# A nanobody against a Mur ligase domain

The starting design is a 116-residue nanobody modelled against a Mur ligase family protein with a glutamate ligase domain, from Ecdysozoa. All structures and effects on binding described here are computed predictions, not laboratory measurements.

Target sequence: MLAVAAVVQSLGLDLSKLPLALENFGVTKGRGSIHKAKYNGKCVHLIDDFYNANPASMKAAIRTLGTYSNRRKVALLGDMLELGNESVMFHTKLLDFIIECGTNKVYAVGKFMLELYRILPSNIKGTHFSDTNQPKSDLSNIVQNNDVILVKGSRGMEMNLIVQRFIVEY

Starting nanobody: QVQLQESGGGLVQAGGSLRLSCVASGRTISTDNVVWFRQAPGKERKFVAAIAGDGTFFAESVKGRFTISRDNAKNTVHLQMNSLKPEDTAVYYCHSYGSDSYPHYWGKGTQVTVSS

Structure prediction before any mutation:
């Protein structure tokens, strides 16, 4: 937060816009940025968080999803890359946060997320995908009207390609 | 209307046991995700245990001491709490929700107090 403000000011940019910019990056109140979106006539809310995915930011995003208690909560989670020898443990430990936050369905993308997928409760468990190609074509089976949908994973997982299938109101 | 009612709380000595029940009315919870939370005074509400699909799940602090089960004939979920410690003192809440549905339902809580 403060580092972003300092960069904005050093470039001579208008600081009166900074509160909105910070909200768009999801740095305030622990809520991620949320946008209205449409897919095949279904109206949803997207939390598209493409900041670097690590255990802390992933947990924060899942908690933000949990704050939308009046909607079905869907998480499309891609691998957190570059976590080293404990990668599997970092992915599987998300399970407690998924349950704590009342997540309705989890769709998992990538080889480390396969290990989380394997331990998900059967009625939270959606589908596992090796990459983003299959979920792009399966969105009609994933998305329901009035969903709040989290899409997050490391940049290398290309989770943005899923978001591109939506008409998003920024 | 849908209601969750917790019962079975009370005062117990360290090392003792209690069995909490969450009974639902107005909705069948046999296929719901049912989650127990607890909240100590001045602390955040914390996950304790869940029964979801065919699985049971536990916070690390209670593994091996607590178990969770369904009694679908009575539309009830039980939390069996053994080897209780003073740190387990809290209000315990039952939380229920379906895999593809809104809304989420909460009980009003039952107090558990573990004396040393």
């Amino acid at each position: 937060m403060l580092a972003v403000a300092a960069v904005v000011q050093s470039l001579g940019l208008d600081l009166s816009k900074l509160p909105l910019a910070l909200e768009n990056f999801g740095v305030t109140k622990g809520r991620g940025s949320i946008h209205k979106a449409k897919y095949n006539g279904k109206c949803v809310h997207l939390i598209d968080d493409f900041y670097n995915a690590n255990p802390a930011s992933m947990k924060a995003a899942i908690r933000t999803l949990g704050t939308y208690s009046n909607r079905r909560k869907v998480a499309l989670l891609g691998d957190m890359l570059e976590l080293g020898n404990e990668s599997v443990m970092f992915h599987t430990k998300l399970l407690d946060f998924i349950i704590e936050c009342g997540t309705n369905k989890v769709y998992a993308v990538g080889k480390f997320m396969l290990e989380l997928y394997r331990i998900l409760p059967s009625n939270i468990k959606g589908t596992h995908f090796s990459d983003t190609n299959q979920p792009k074509s399966d969105l009609s089976n994933i998305v329901q009207n009035n969903d709040v949908i989290l899409v997050k994973g490391s940049r290398g997982m290309e989770m943005n390609l899923i978001v591109q299938r939506f008409i998003v109101e920024y | 209307q849908v209601q969750l009612q917790e019962s079975g709380g009370g005062l117990v000595q360290a090392g003792g046991s209690l069995r909490l029940s969450c009974v639902a009315s107005g909705r069948t919870i046999s296929t719901d995700n049912v989650v127990w939370f607890r909240q100590a005074p001045g602390k955040e509400r914390k996950f304790v245990a869940a029964i979801a699909g065919d699985g049971t799940f536990f916070a690390e602090s209670v593994k091996g001491r607590f178990t969770i089960s369904r009694d679908n004939a009575k539309n009830t979920v039980h939390l069996q709490m053994n080897s209780l410690k003073p740190e387990d003192t809290a209000v315990y809440y039952c939380h229920s929700y379906g895999s593809d549905s809104y809304p989420h339902y909460w009980g009003k809580g039952t107090q558990v107090t573990v004396s040393s």

Numbering is sequential along each chain and follows no antibody scheme. The nanobody's CDR2 loop lies against target Leu95, Ile99 and Pro121, while its framework residues Phe37 and Phe47 meet target Glu100. CDR1 and CDR2 both hydrogen-bond to target Asn123, and CDR3 spans the target loop segments Asn70–Arg72 and Gly102–Asn104. Each trial mutates the best design so far, called the reference, and is compared with it.

## 1. G55Q

Binder Gly55, in CDR2, has no steady contact with the target. The complex bearing G55Q is predicted to be about as tight as the reference, which stays in place. Gln55 hydrogen-bonds to the backbone of target Ile119 and rests on Pro121, but the pose shifts, perhaps offsetting these gains.

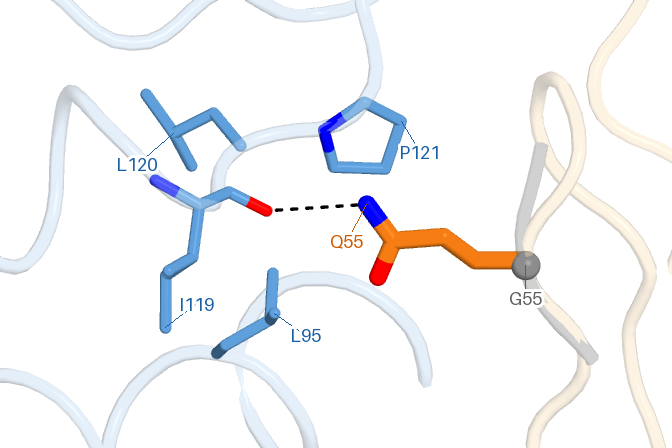
G55Q near target Ile119 and Pro121, with the old binder laid onto the new pose, the old side chain gray, the new one orange and target residues blue. Each close-up shows one of several predicted models, with close polar atoms joined by dashes; the discussion ignores those that don't recur across predictions.

## 2. G53D

The backbone of binder Gly53, also in CDR2, hydrogen-bonds to target Asn123. G53D greatly hurts predicted binding and is discarded. No reliable pose emerges, possibly because the loop needs glycine's small size or backbone freedom here.

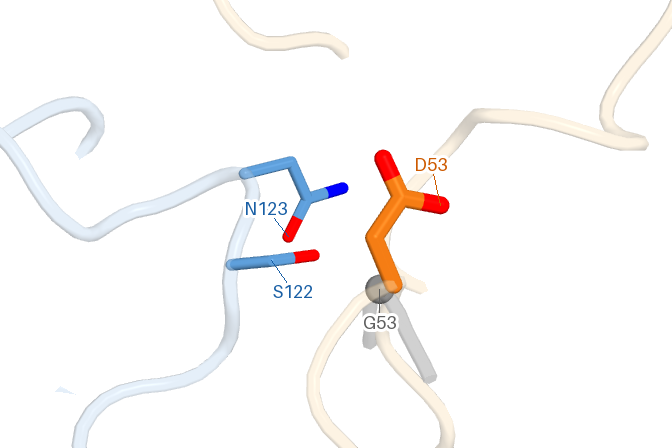
G53D laid onto the earlier pose, beside target Ser122 and Asn123.

## 3. F57Y

Binder Phe57 in CDR2 covers a hydrophobic patch formed by target Leu95, Ile99 and Pro121. Once F57Y is introduced, the modelled interaction strengthens, and the variant becomes the reference. Tyr57 covers the same patch, and binder Phe47 now also meets target Asp96. The added hydroxyl has no evident partner, so the gain may reflect a subtle change in seating.

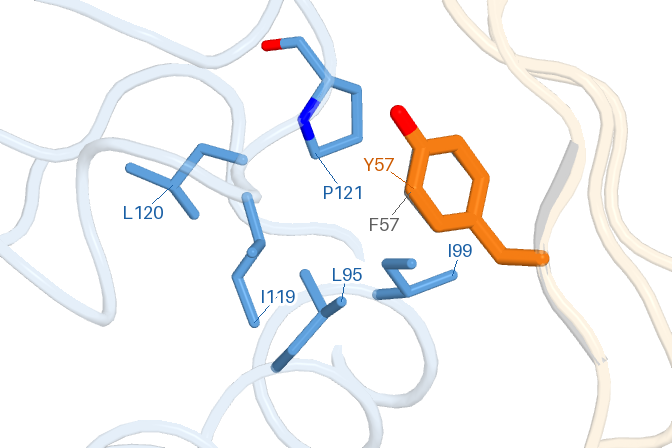
F57Y near target Leu95, Ile99 and Pro121, with the old binder laid onto the new pose.

## 4. Y97G

Binder Tyr97, in CDR3, lies against target Gly102 and hydrogen-bonds to the backbone of Thr103. The Y97G variant is predicted to be a far worse binder than the reference and is dropped. It cannot be placed with confidence, plausibly because glycine supplies neither the packing surface nor the side-chain hydrogen bond.

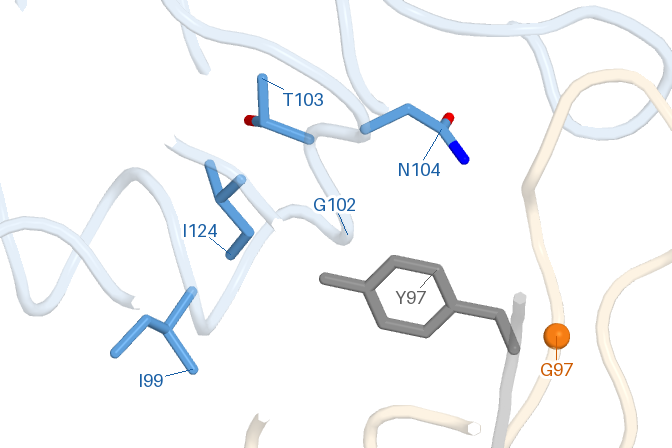
Y97G laid onto the earlier pose, near target Gly102, Thr103 and Asn104.

## 5. G53D

G53D is now tried alongside binder Tyr57, where Gly53 still bonds through its backbone to target Asn123. Computed binding is far worse than that of the reference, and glycine stays. The pose is again uncertain, suggesting that Tyr57 does not relieve the constraint on this position.

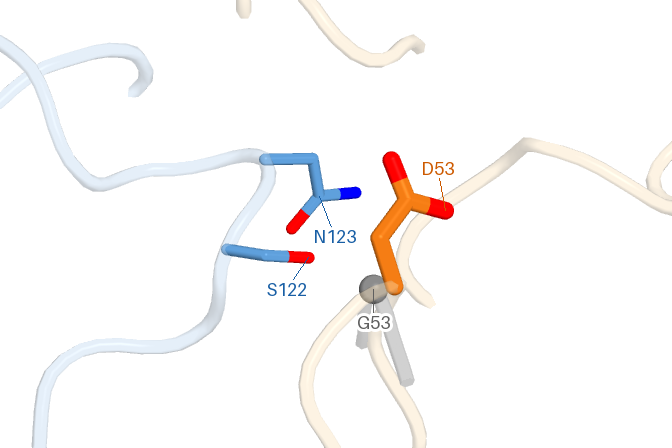
G53D superimposed on the earlier pose, with target Ser122 and Asn123.

## 6. A52Y

Binder Ala52, in CDR2, touches target Pro121. The complex bearing A52Y is predicted to be tighter, making this the new reference. Tyr52 reaches target Ile99 and Ile124 as well as Pro121, probably covering nonpolar surface that a methyl group cannot span.

The pose also shifts. Binder Glu44 gains a salt bridge to target Arg63, the backbone of binder Phe47 hydrogen-bonds to target Glu100, and binder Asp54 bonds to the backbone of target Ser122. Binder Gly53 loses its bond to target Asn123.

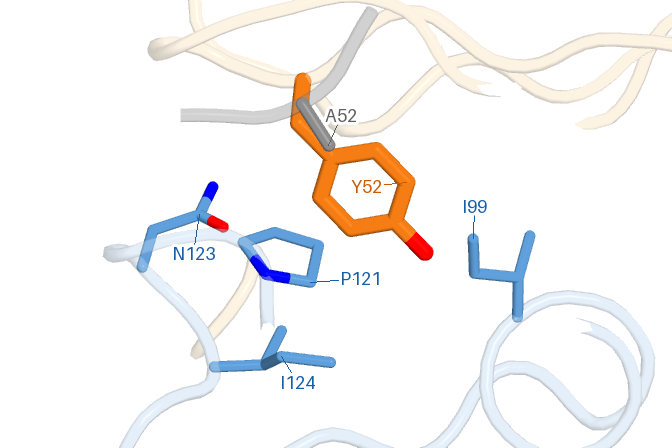
A52Y among target Ile99, Pro121, Asn123 and Ile124.

## 7. Y57I and Y97N

Binder Tyr57 rests on target Ile99 and Pro121, while binder Tyr97 engages target Gly102 and Thr103. Together, Y57I and Y97N severely hurt predicted binding, and neither is kept. No dependable pose is found. Losing two aromatic rings is a likely cause, but the effects of the two mutations cannot be separated.

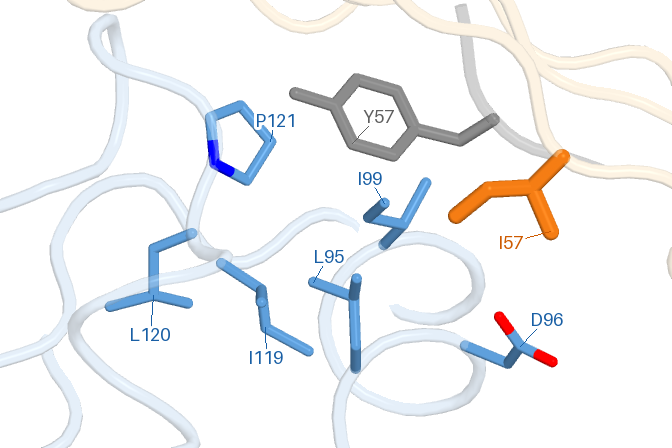
Y57I near target Leu95, Ile99 and Pro121.

## 8. Y97R

Here binder Tyr97 changes alone, at its site against target Gly102 and the Thr103 backbone. With Y97R, the predicted interaction persists at about the same strength, so the reference stands. Arg97 hydrogen-bonds to the backbones of target Ile99 and Glu100, while binder Val35 and Asp54 lose contact with target Ile99 and Ser122, respectively. A long hydrogen-bond donor can apparently stand in for the ring.

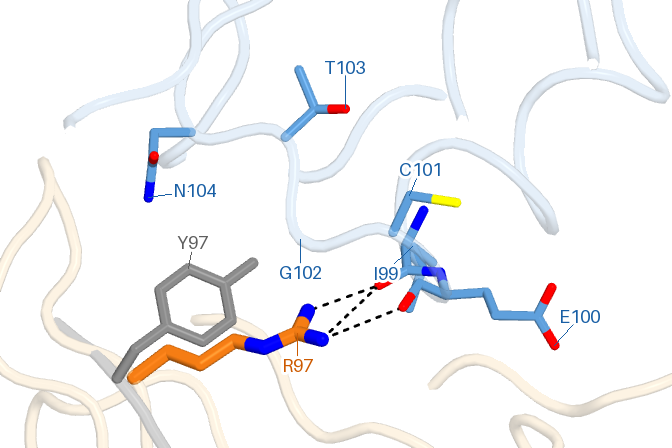
Y97R beside target Ile99, Glu100, Gly102 and Thr103.

## 9. Y97S

Y97S replaces binder Tyr97, the partner of target Gly102 and Thr103, with a small residue that also bears a hydroxyl. The variant is expected to bind far worse than the reference and is set aside. It has no convincing pose. Taken with glycine and arginine, serine suggests that this position needs reach as well as a polar group.

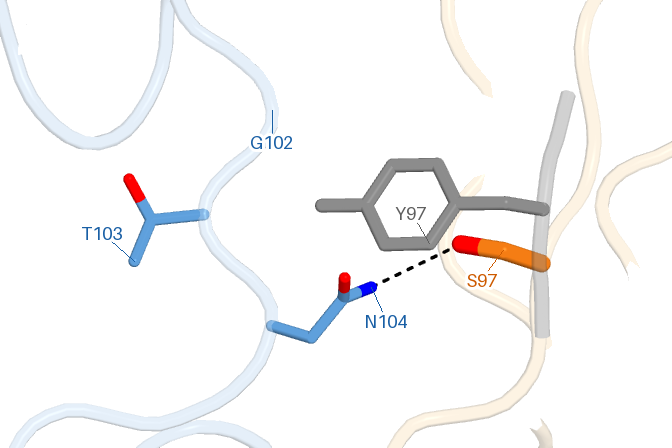
Y97S near target Gly102, Thr103 and Asn104.

## 10. Y102A

Binder Tyr102, in CDR3, leans on target Asn70 and Arg71. Predicted binding after Y102A is on par with the reference, which is retained. Ala102 keeps both contacts, so the ring seems dispensable. Other gains may also compensate: binder Tyr52 and Ser99 add contacts with target Asn123, and binder Asp100 forms a salt bridge with target Arg72.

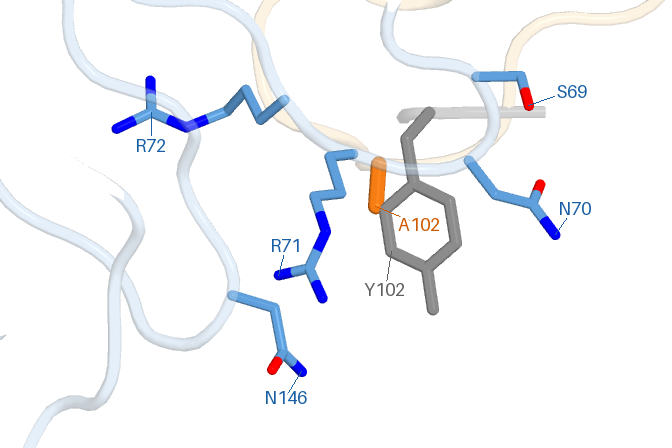
Y102A beside target Asn70, Arg71 and Arg72.

## 11. S99G

Binder Ser99, in CDR3, touches and hydrogen-bonds to target Asn123, and its backbone bonds to target Asn104. The S99G complex is predicted to be looser than the reference, so serine stays. Gly99 only grazes the two asparagines, and binder Phe47 loses its backbone bond to target Glu100. Serine probably both supplies a polar contact and steadies the loop.

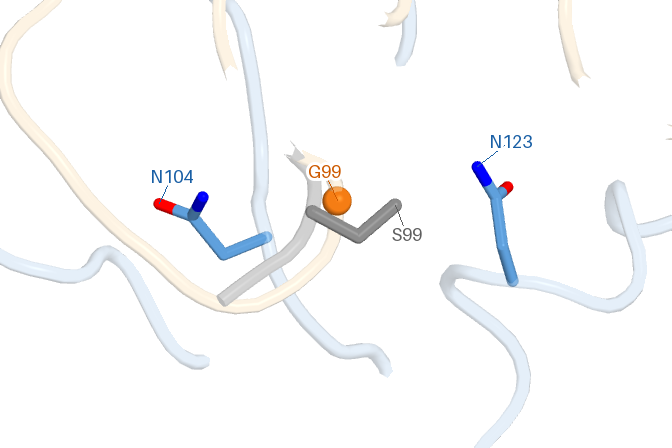
S99G with target Asn104 and Asn123.

## 12. H104T

Binder His104, late in CDR3, sits against target Gly102. H104T sharply reduces computed binding and is rejected. The variant finds no trustworthy pose. A flat ring can lie close to the exposed backbone of a glycine, which short, branched threonine may be unable to reach.

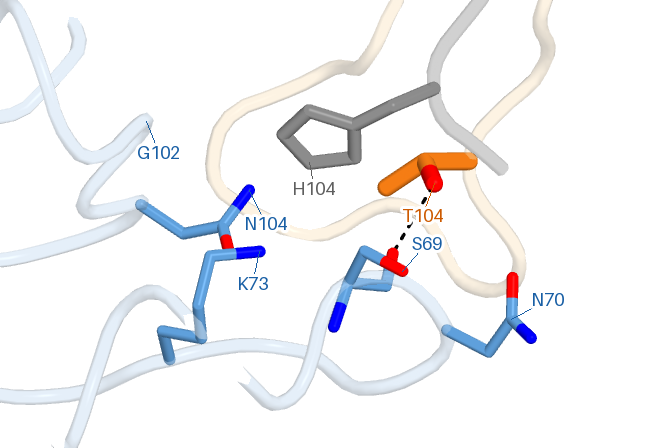
H104T near target Asn70, Lys73 and Gly102.

## 13. Y52S and G53H

Binder Tyr52 covers target Ile99, Pro121 and Ile124, while binder Gly53 only brushes target Asn123. Once Y52S and G53H are introduced, the modelled interaction weakens greatly, and the pair is discarded. The pose is unresolved. Lost packing at position 52, crowding at position 53, or both could be responsible.

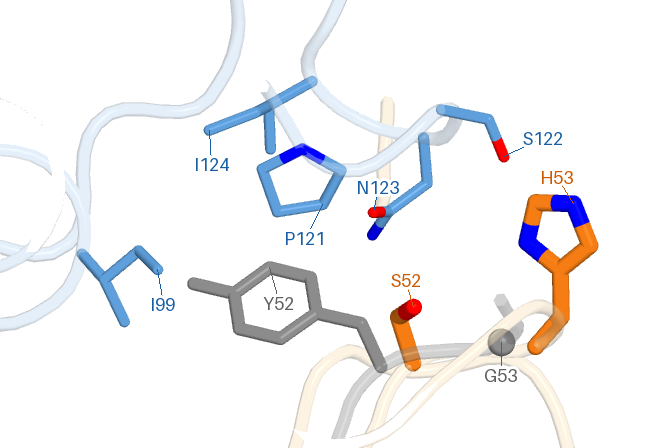
Y52S and G53H near target Ile99, Pro121, Asn123 and Ile124.

## 14. G55Q

Binder Gly55 still lacks a steady target contact in a reference that now carries Tyr52 and Tyr57. The G55Q variant is predicted to be a better binder and becomes the reference. Gln55 meets target Pro121 and hydrogen-bonds to the backbone and side chain of target Ser122, taking over from binder Asp54. Binder Tyr52 and Ser99 add contacts with target Asn123. The same mutation was neutral in trial 1, so the intervening changes may have positioned the amide more favorably.

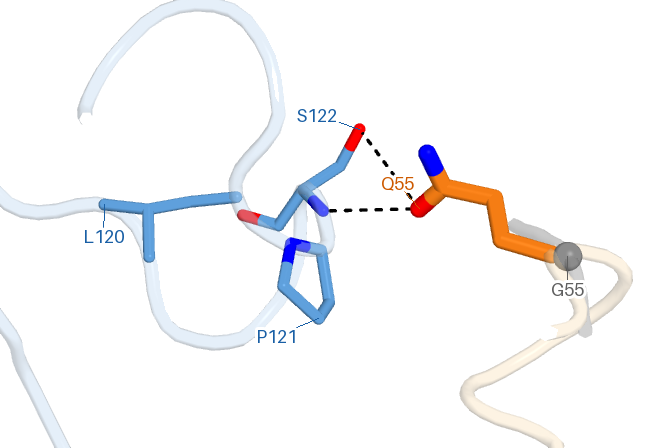
G55Q beside target Leu120, Pro121 and Ser122.

## 15. G53D

In this reference, binder Gly53 makes only glancing contact with target Asn123. Predicted binding after G53D is far worse, and the mutation is dropped. No credible pose results. Lost contacts do not explain this, which points toward a role for glycine in shaping CDR2.

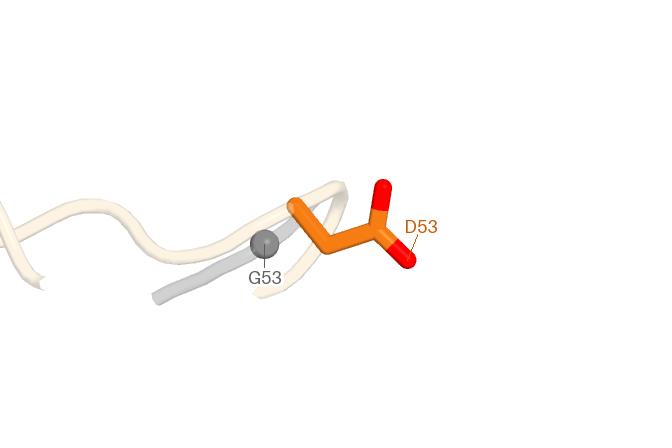
G53D laid onto the earlier pose, with no target residue close enough to be drawn.

## 16. Y102P and P103D

Binder Tyr102 lies along target Asn70, Arg71 and Arg72, while its CDR3 neighbor Pro103 has no steady target contact. The complex bearing Y102P and P103D is predicted to be tighter, and both mutations pass into the reference. Pro102 retains target Asn70 and Arg71, and binder Asp103 scarcely reaches target Asn70. These contacts do not account for the gain. Moving the proline may favor a useful loop shape, but neither mutation can be credited alone.

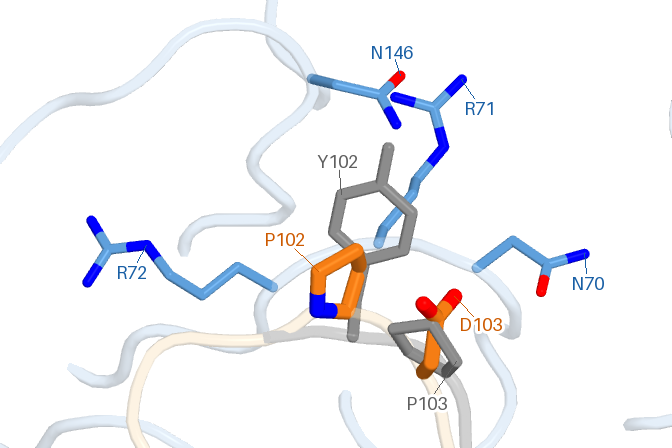
Y102P and P103D near target Asn70, Arg71 and Arg72.

## 17. Y57A

Binder Tyr57 spans target Leu95, Ile99 and Pro121. Y57A badly hurts predicted binding and is not kept. Ala57 hardly reaches target Ile99, and binder Ser99 no longer packs against target Asn123. A new salt bridge from binder Asp100 to target Arg72 apparently cannot make up for uncovering the hydrophobic patch.

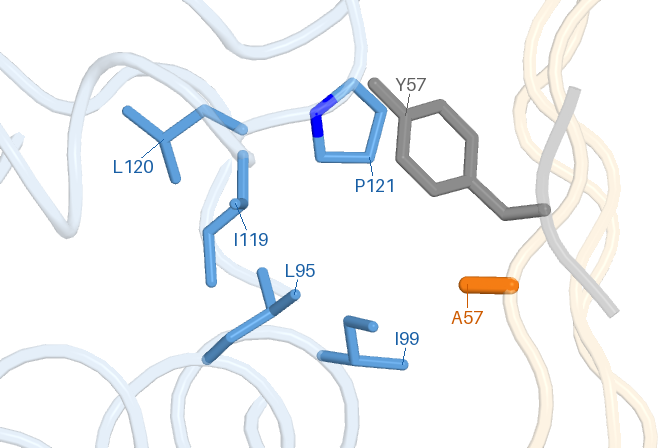
Y57A near target Leu95, Ile99 and Pro121.

## 18. Y52D

Binder Tyr52 contacts target Ile99, Pro121, Asn123 and Ile124. With Y52D, the computed interaction weakens drastically, so the reference stands. The variant cannot be reliably placed. Aspartate probably fills too little space, and its charge would be costly to bury against this largely nonpolar surface.

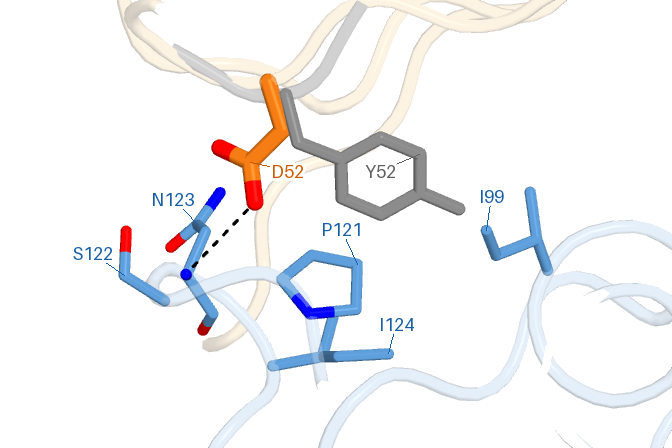
Y52D among target Ile99, Pro121, Asn123 and Ile124.

## What this target wants from a binder

The best design is the reference from trial 16, carrying A52Y, G55Q, F57Y, Y102P and P103D. It is predicted to bind far better than the starting nanobody, with a confidently modelled interface.

Final nanobody: QVQLQESGGGLVQAGGSLRLSCVASGRTISTDNVVWFRQAPGKERKFVAAIYGDQTYFAESVKGRFTISRDNAKNTVHLQMNSLKPEDTAVYYCHSYGSDSPDHYWGKGTQVTVSS

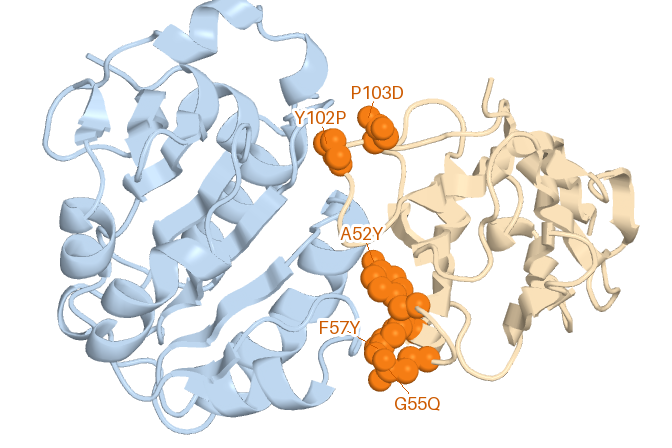
The whole final complex, with the target pale blue, the binder pale orange and the side chains that differ from the start as orange spheres.

The predictions favor large aromatic side chains at binder positions 52 and 57, with tyrosine the best tried at each, over the hydrophobic surface of target Leu95, Ile99, Pro121 and Ile124. With those in place, they favor glutamine at binder position 55 to hydrogen-bond with target Ser122. Binder Phe37 and Phe47 support the interface at target Glu100, though neither was varied.

In CDR3, the predictions favor a long hydrogen-bonding side chain at position 97, tyrosine or arginine, to reach the target backbone. They also favor keeping binder Ser99 beside target Asn104 and Asn123, and binder His104 against target Gly102. Binder position 102 is more permissive, and fares best as proline paired with Asp103.

The binder changes they disfavor are aspartate in place of Gly53 or Tyr52, loss of the Ser99 side chain, and short side chains at positions 57, 97 and 104.